An antibody Fv against a Burkholderiales excisionase

The surface that this antibody Fv covers on a Burkholderiales excisionase is mostly helical, with a connecting loop and a short stretch of strand. It mixes acidic side chains, exposed backbone and small hydrophobic patches.

Target sequence: MTNDQQYRWVKLSRHCEMTGDTPDAVHARRRKQQWTDGVQCKLGKDGNLYVNPEEWNKWVEGNQPETSHVRVA

Starting design: VH: QVQLVQSGAEVKKPGASVKVSCKASGYTFTNYVLHWVRQAPGQGLEWMGRINPRYGLTKYAPRLQDRVTMTRDTSTSTVYMELSSLRSEDTAVYYCARLESWYPDYWGQGTTVTVSS VL: DVVMTQSPLSLPVTLGQPASISCKSSQSLLLGKGENFLNWFQQRPGQSPRRLIYEASNRASGVPDRFSGSGSGTDFTLKISRVEAEDVGVYYCMQWVTAPHTFGQGTRLEIK

Modelled complex:
């Protein structure tokens, strides 16, 4: 069990340190509507941005052409 | 205990390439980003880039991105930094580092690369 | 690139006296409510760097309480309340807000 899969929401700073993402890149994805509040990230009641580690992993994996096919049952 | 152990010193001629290794132990290799930072003699620190070892995702400093390649081998828990087309200004100590704030930072011992004709 | 400017670049200090180092960034490092993406590092002679402060004001594990960080946005300060002989070295601020991550030029602290 890894830290990024144990927590549903982590502070932006912790996400960036764990993954190599940057605050500017996350905010850019939000502005471009590539990420949706409530899905990959959300604004917490404390005013800080939080990131969902599992959704970040999905985002990364979906951007790799060899492994990103959607299956139809 | 977390350790980052780097490969030994290198002496290279201008135009050559160097590949420095950084072997990680004491933690789950794929969960933590590794950064590369260099320091020319008598100079400050320069961030070169980082690698996310789970996915092999890299980000490089723009000044270096056409000459630097970072890779990893998850089976040996090792990252590599390769710098090509070496110049005398690439003479430096090269460090790998794990820098997450909620843990102590961990640095390799440094690898001296000397580029001279 | 975000430019990090330190002052002074050379800081001779008498043992037991306070020291203060300024770091200014060319753009704000503050995101959210109080997340300043600013670290301070110490490099003793002949050693690898070591983090002292993260997120502008939080002391890293094992760092003595005579070290403190303050500031927000673009202006940051590292203070040493009572300088000891082991504090000799070079101090760097570093921003994490965007890549490439960038360091200040370094402040060399010496005992005079």
């Amino acid at each position: 069990m890894t830290n990024d899969q144990q927590y549903r929401w982590v502070k932006l700073s912790r996400h960036c340190e764990m993954t190599g993402d940057t605050p500017d890149a996350v905010h850019a994805r939000r502005r471009k509507q590539q990420w949706t509040d409530g899905v990959q990230c959300k604004l917490g009641k404390d005013g800080n941005l939080y990131v969902n580690p599992e959704e970040w992993n999905k985002w990364v994996e979906g951007n790799q052409p060899e492994t990103s096919h959607v299956r139809v049952a | 205990q977390v350790q980052l152990v780097q490969s030994g010193a290198e002496v290279k001629k201008p135009g050559a390439s160097v590949k420095v290794s950084c072997k990680a132990s004491g933690y789950t290799f794929t969960n933590y980003v590794l950064h590369w930072v260099r320091q020319a003699p008598g100079q400050g620190l320069e961030w070169m880039g980082r690698i996310n070892p789970r996915y092999g995702l890299t980000k490089y400093a723009p000044r270096l991105q056409d000459r630097v390649t970072m890779t990893r081998d998850t089976s040996t828990s090792t990252v590599y930094m390769e710098l090509s087309s070496l110049r005398s200004e690439d003479t430096a100590v090269y460090y790998c580092a794990r820098l997450e704030s909620w843990y102590p930072d961990y640095w390799g011992q440094g690898t001296t690369v000397t580029v001279s004709s | 690139d975000v430019v990090m400017t330190q002052s002074p670049l050379s800081l001779p200090v008498t043992l037991g006296q306070p020291a203060s180092i300024s770091c200014k960034s060319s753009q704000s490092l503050l995101l959210g409510k109080g997340e300043n993406f600013l670290n301070w590092f110490q490099q003793r002679p002949g050693q690898s760097p070591r983090r002292l402060i993260y997120e502008a004001s939080n002391r890293a594990s094992g760092v003595p309480d005579r070290f403190s960080g303050s500031g927000s946005g673009t202006d940051f300060t590292l203070k040493i309340s009572r300088v000891e002989a082991e504090d000799v070295g070079v101090y760097y601020c570093m921003q994490w807000v965007t890549a490439p991550h960038t360091f200040g030029q370094g402040t060399r602290l010496e005992i005079k």

All structures and outcomes described here come from computation, and none has been measured. Residues are numbered sequentially along each chain, without a standard antibody scheme. Each variant is made from and compared with the incumbent, the best design up to that point, which at first is the starting design.

Light-chain Lys33Asn/Glu35Asp shortens two side chains in CDR-L1. Lys33 lies against target Gly47 and makes a backbone hydrogen bond to target Asn48, while Glu35 hydrogen-bonds to target Ser13. The variant is a far poorer predicted binder and is dropped. Its placement on the target is too uncertain to read contacts from. Shorter side chains may fail to reach their partners, but the effects of the two changes cannot be separated.

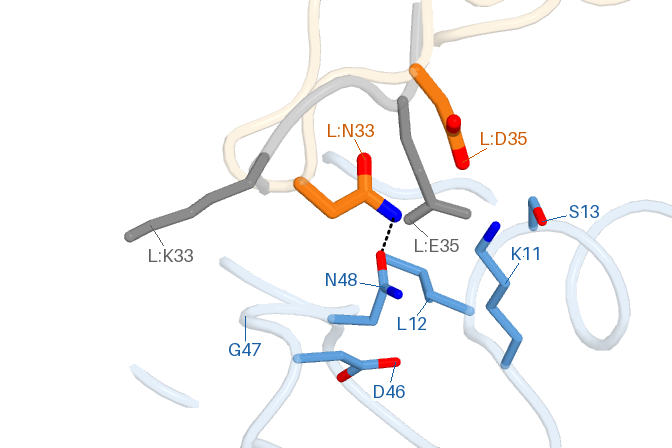
Light-chain Lys33Asn/Glu35Asp near target Ser13, Gly47 and Asn48, with old side chains in gray, new ones in orange and target residues in blue. Throughout, dashed lines are the polar contacts of just the one model drawn; the description keeps to bonds found in a majority of the models.

Heavy-chain Tyr55Phe removes the hydroxyl from a CDR-H2 tyrosine that rests on target Trp56, Val60 and Glu61 and hydrogen-bonds to Asn57 and Glu61. As a predicted binder it is about equal to the incumbent, which stays. The pose shifts, and the phenylalanine keeps contact with Val60 and Glu61 without the hydrogen bonds. Those bonds may add little net benefit, or the shift may compensate for them.

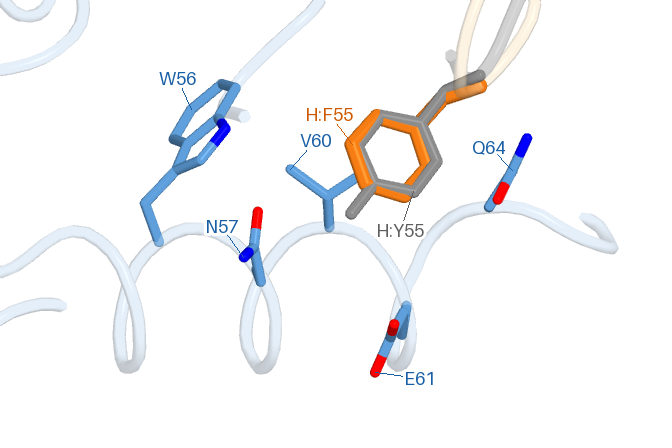
Heavy-chain Tyr55Phe beside target Trp56, Asn57, Val60 and Glu61.

Heavy-chain Leu57Ile moves the branch point of a side chain that sits against target Val60. Predicted binding is essentially unchanged, and leucine is retained. Isoleucine only grazes target Val60 and Gln64. Elsewhere, light-chain Glu35 gains a salt bridge to target Lys11 and heavy-chain Trp102 loses contact with target Met18, so small gains and losses may cancel.

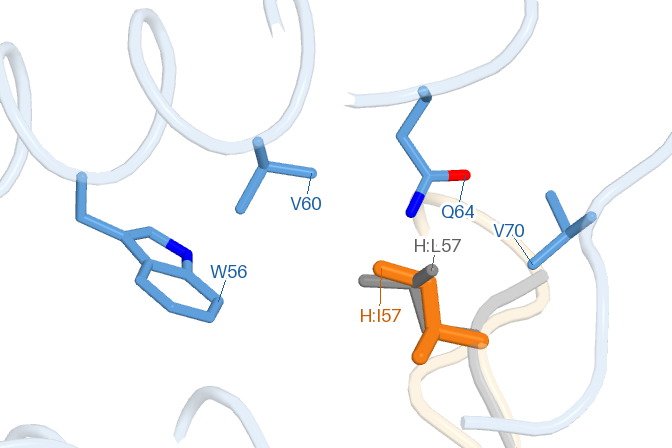
Heavy-chain Leu57Ile with target Trp56, Val60 and Gln64.

In CDR-H3, heavy-chain Trp102Ser takes away a large ring that covers target Arg14, Glu17 and Met18. The result is a comparable predicted binder, and the incumbent stands. Serine scarcely reaches Arg14 and Glu17, but heavy-chain Tyr32 now meets Met18, and light-chain Glu35 pairs with target Lys11. The tryptophan appears dispensable, perhaps because these other contacts make up for it.

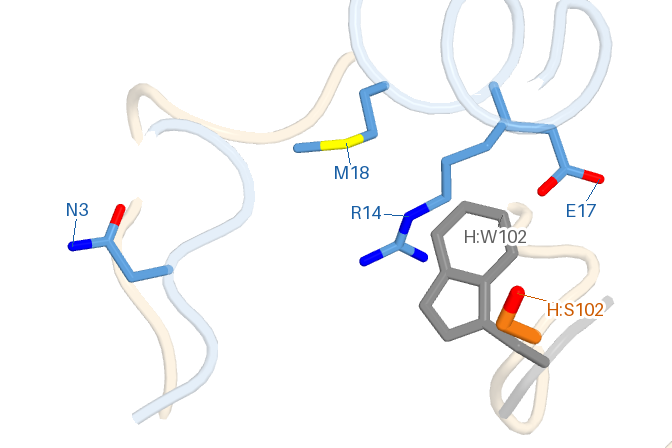
Heavy-chain Trp102Ser facing target Arg14, Glu17 and Met18.

Heavy-chain Leu57Val/light-chain Ala99Asn trims the leucine on target Val60 and enlarges a CDR-L3 alanine that just brushes target Thr22. This is a poorer predicted binder and is not kept. No reliable pose emerges. Valine may be too short to reach Val60, or asparagine may fit badly near Thr22, and either could account for the loss.

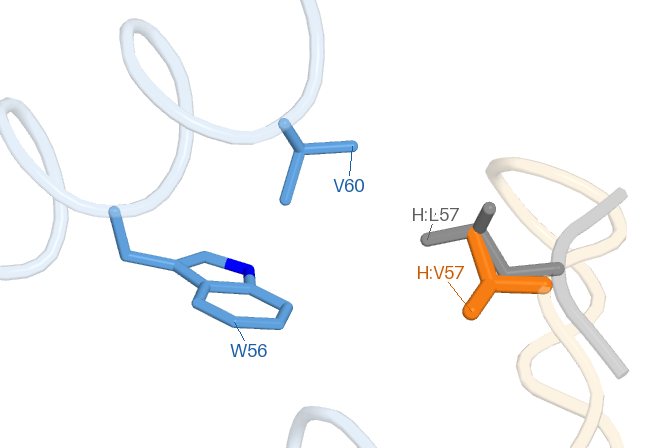
Heavy-chain Leu57Val near target Trp56 and Val60.

Heavy-chain Val33Leu adds a carbon to a CDR-H1 residue in contact with target Thr19. That makes a far poorer predicted binder, so valine remains. The complex cannot be modelled with confidence. Since both residues are hydrophobic, the likely issue is shape: the target's backbone may lie too close to leave room for leucine.

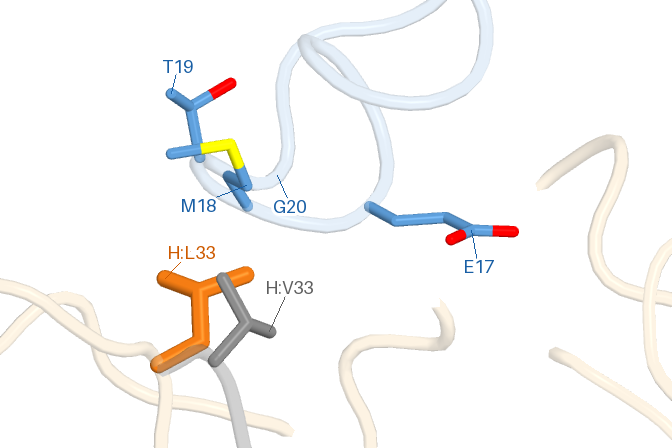
Heavy-chain Val33Leu alongside target Glu17, Met18, Thr19 and Gly20.

Heavy-chain Arg54Asn/light-chain Lys33Asn removes two positive charges. The arginine has only marginal contact with target Asn57, and the lysine is the one at target Gly47 and Asn48. The variant is set aside as a much poorer predicted binder, with no dependable pose. Both variants containing light-chain Lys33Asn fare badly, which casts suspicion on that change, although it is never tested alone.

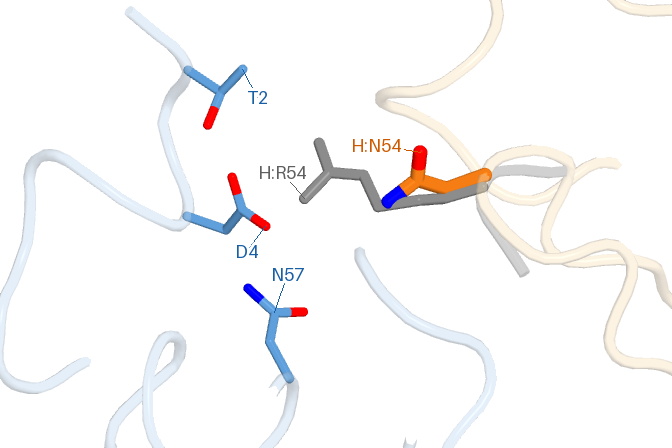
Heavy-chain Arg54Asn, laid onto the incumbent's pose, near target Thr2, Asp4 and Asn57.

Heavy-chain Arg50Lys keeps the charge of a CDR-H2 residue that lies on target Gly20 and hydrogen-bonds to its backbone. Lysine gives a far poorer predicted binder, and arginine stays. With the variant's pose unresolved, the reason has to be inferred. Positive charge alone seems insufficient, and the reach and flat guanidinium group of arginine probably suit this loop better than a lysine amine does.

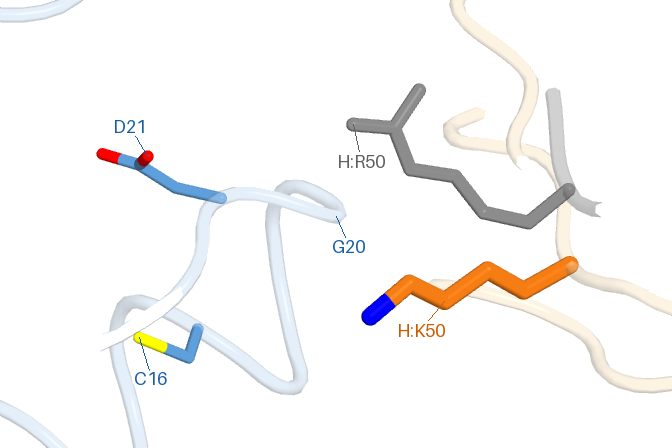
Heavy-chain Arg50Lys with target Cys16, Gly20 and Asp21.

Heavy-chain Glu100Val/light-chain Ala99Ser replaces a CDR-H3 glutamate lying against target Glu17 and adds a hydroxyl to the alanine at the edge of target Thr22. This variant is a far better predicted binder and becomes the incumbent, with both changes carried forward. Valine still contacts Glu17, serine still only skims Thr22, and heavy-chain Tyr32 settles onto target Met18. Relief of repulsion between the glutamates is a plausible cause, though this pair alone cannot assign the credit.

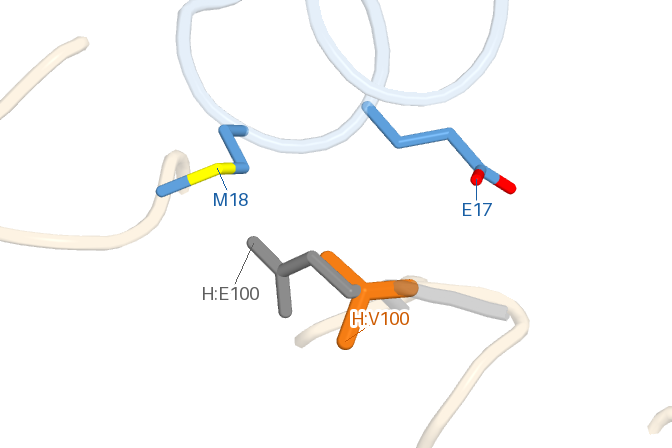
Heavy-chain Glu100Val next to target Glu17 and Met18.

Light-chain Thr98Arg puts a long, positive side chain in CDR-L3, where threonine touches target Asp24. It yields a better predicted binder, which takes over as the incumbent. Arginine keeps the contact and adds a salt bridge to Asp24. Heavy-chain Asn52 also gains packing against target Thr19, as does light-chain Trp96 against target Pro23. The complementary charge is the simplest explanation for the gain.

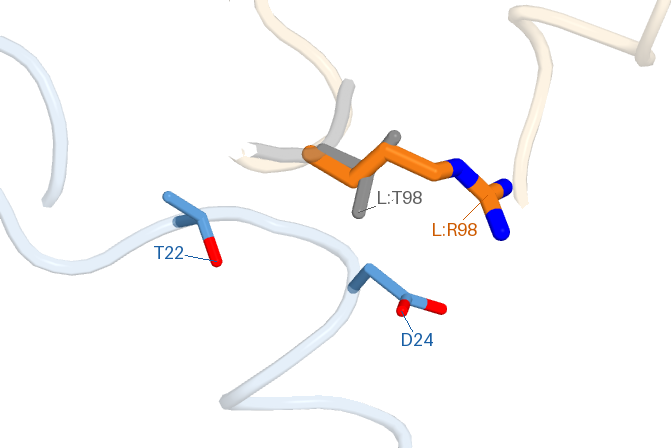
Light-chain Thr98Arg beside target Thr22 and Asp24.

Heavy-chain Tyr32Phe/Val100Ala strips the hydroxyl from the ring on target Met18 and shrinks the valine on target Glu17. The pair makes a poorer predicted binder, and neither change is kept. Both new side chains are left with only glancing contact, although light-chain Glu35 and Glu55 gain salt bridges to target Lys11. Looser packing on the helix probably outweighs those gains, but the share due to each change is unknown.

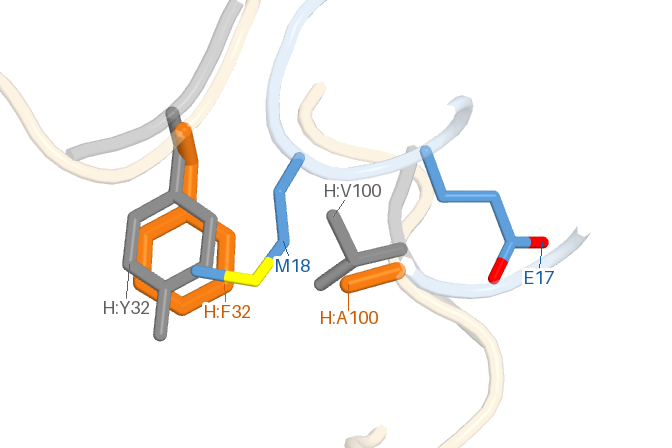
Heavy-chain Tyr32Phe/Val100Ala with target Glu17 and Met18.

Heavy-chain Leu99Tyr introduces an aromatic ring at a CDR-H3 position that hardly meets target Glu17. The variant is a poorer predicted binder, leaving the incumbent in place. Tyrosine engages Glu17 no more closely. Heavy-chain Val33 loses contact with target Met18, and light-chain Leu31 and Trp96 lose target His27 and Pro23, respectively. Such scattered losses suggest that the added bulk disturbs how the binding loops sit together.

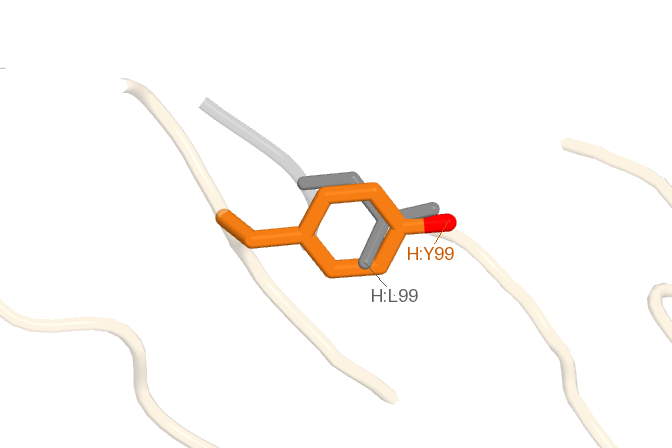
Heavy-chain Leu99Tyr, with no target residue near enough to be drawn.

Heavy-chain Leu99Gln swaps the same leucine, on the fringe of target Glu17, for a polar residue of similar size. This one is a far poorer predicted binder and is discarded. It has no trustworthy pose. Taken with the tyrosine result, it suggests that leucine supports the shape of the binding site through both its size and its hydrophobicity.

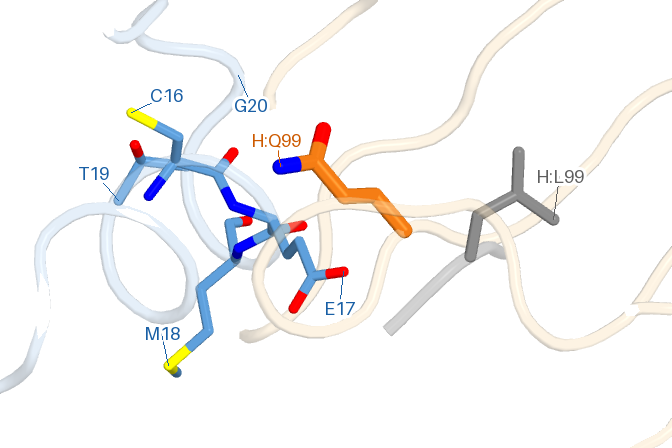
Heavy-chain Leu99Gln, laid onto the incumbent's pose, with the target stretch from Cys16 to Gly20.

Heavy-chain Asn52Thr/Gly56Pro alters CDR-H2, where Asn52 touches target Thr19 and hydrogen-bonds to its backbone, and Gly56 lightly contacts target His69. The outcome is a poorer predicted binder, so the incumbent holds. Threonine preserves the Thr19 contacts, and the proline backbone hydrogen-bonds to target Gln64. Heavy-chain Tyr55 trades its hydrogen bond to target Glu61 for one to target Trp56, and light-chain Phe37 loses target Leu12. Proline may strain a turn that suits glycine, but the contacts do not settle the cause.

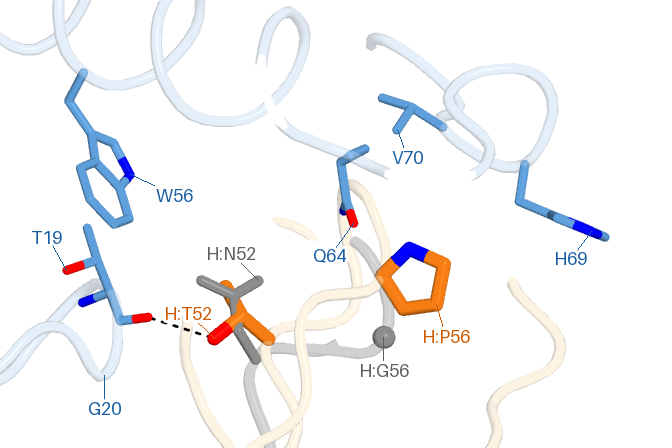
Heavy-chain Asn52Thr/Gly56Pro among target Thr19, Trp56, Gln64 and His69.

Heavy-chain Val100Glu restores the starting glutamate in place of the valine on target Glu17. The variant is a far poorer predicted binder, and valine is retained. The glutamate forms a salt bridge with target Arg14, yet heavy-chain Tyr32 and Val33 both come away from target Met18, and light-chain Leu31 from target His27. This change isolates position 100 and supports valine as the main source of the earlier paired gain. An acid near Glu17 probably costs more in repulsion and lost packing than the salt bridge returns.

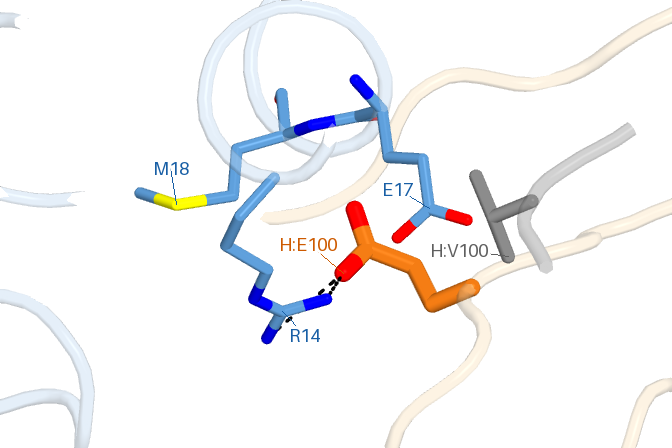
Heavy-chain Val100Glu near target Arg14, Glu17 and Met18.

Light-chain Gly34Asp adds a side chain to a CDR-L1 position in faint contact with target Gly47 and Asn48. It is a better predicted binder and becomes the incumbent. Aspartate hydrogen-bonds to Asn48 through both its backbone and its side chain. On either side, light-chain Lys33 gains backbone hydrogen bonds to Gly47 and Asn48, and light-chain Glu35 comes to rest against Asn48. The change seems to seat this part of the loop on the target's strand.

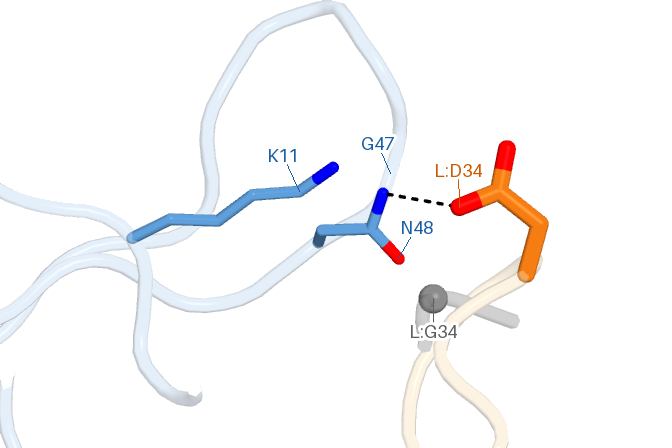
Light-chain Gly34Asp with target Lys11, Gly47 and Asn48.

Light-chain Arg98His replaces the arginine that lies against target Asp24 and forms a salt bridge with it. Histidine makes a poorer predicted binder, so arginine stays. It touches and hydrogen-bonds to Asp24, but the salt bridge is gone. Light-chain Val97 takes over from light-chain Trp96 on target Pro23, while heavy-chain Val33 loses target Met18 and light-chain Glu35 loses target Asn48. Histidine is mostly uncharged at neutral pH, so this result, like the comparison with threonine, points to a preference for a long, positive side chain.

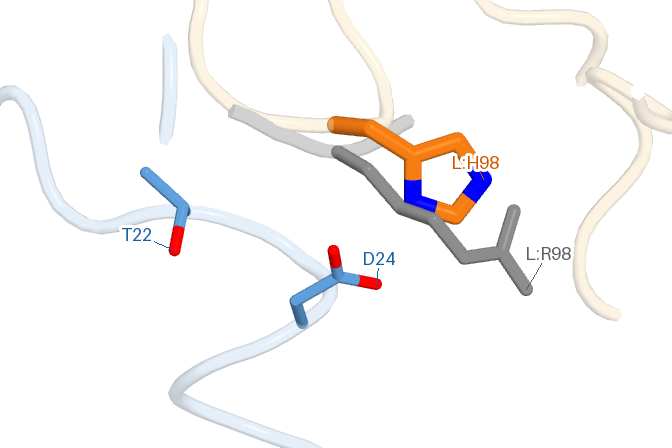
Light-chain Arg98His beside target Thr22 and Asp24.

The best design overall carries heavy-chain Glu100Val and light-chain Gly34Asp/Thr98Arg/Ala99Ser. It is a far better predicted binder than the starting design, and its interface is modelled with confidence.

Final design: VH: QVQLVQSGAEVKKPGASVKVSCKASGYTFTNYVLHWVRQAPGQGLEWMGRINPRYGLTKYAPRLQDRVTMTRDTSTSTVYMELSSLRSEDTAVYYCARLVSWYPDYWGQGTTVTVSS VL: DVVMTQSPLSLPVTLGQPASISCKSSQSLLLGKDENFLNWFQQRPGQSPRRLIYEASNRASGVPDRFSGSGSGTDFTLKISRVEAEDVGVYYCMQWVRSPHTFGQGTRLEIK

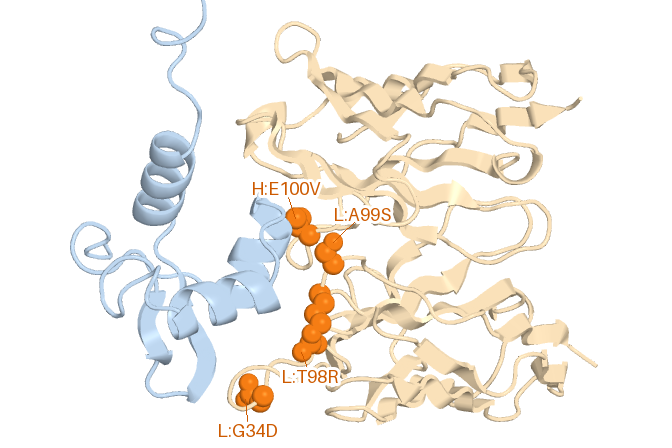
The whole final complex, with the target in pale blue, the binder in pale orange and the side chains that differ from the start as orange spheres.

Against this target, the predictions favor a close fit along the stretch from Glu17 to Gly20. That means an uncharged valine at heavy-chain 100, a compact valine at heavy-chain 33 and arginine at heavy-chain 50 to reach the target's backbone, with heavy-chain Leu99 apparently supporting the site. In the light chain, they favor arginine at 98 opposite target Asp24, and aspartate at 34 to hydrogen-bond with target Asn48, with the neighboring Lys33 best left in place. Light-chain Phe37 and Trp96 supply aromatic packing around target Ser13 and Pro23, though no variant tests them.

Heavy-chain positions 55, 57 and 102 appear more tolerant, accepting phenylalanine, isoleucine and serine, respectively, with little predicted effect. The changes to avoid, on these predictions, are glutamate at heavy-chain 100, leucine at heavy-chain 33, lysine at heavy-chain 50, a bulkier or polar residue at heavy-chain 99, and loss of the positive charge facing target Asp24.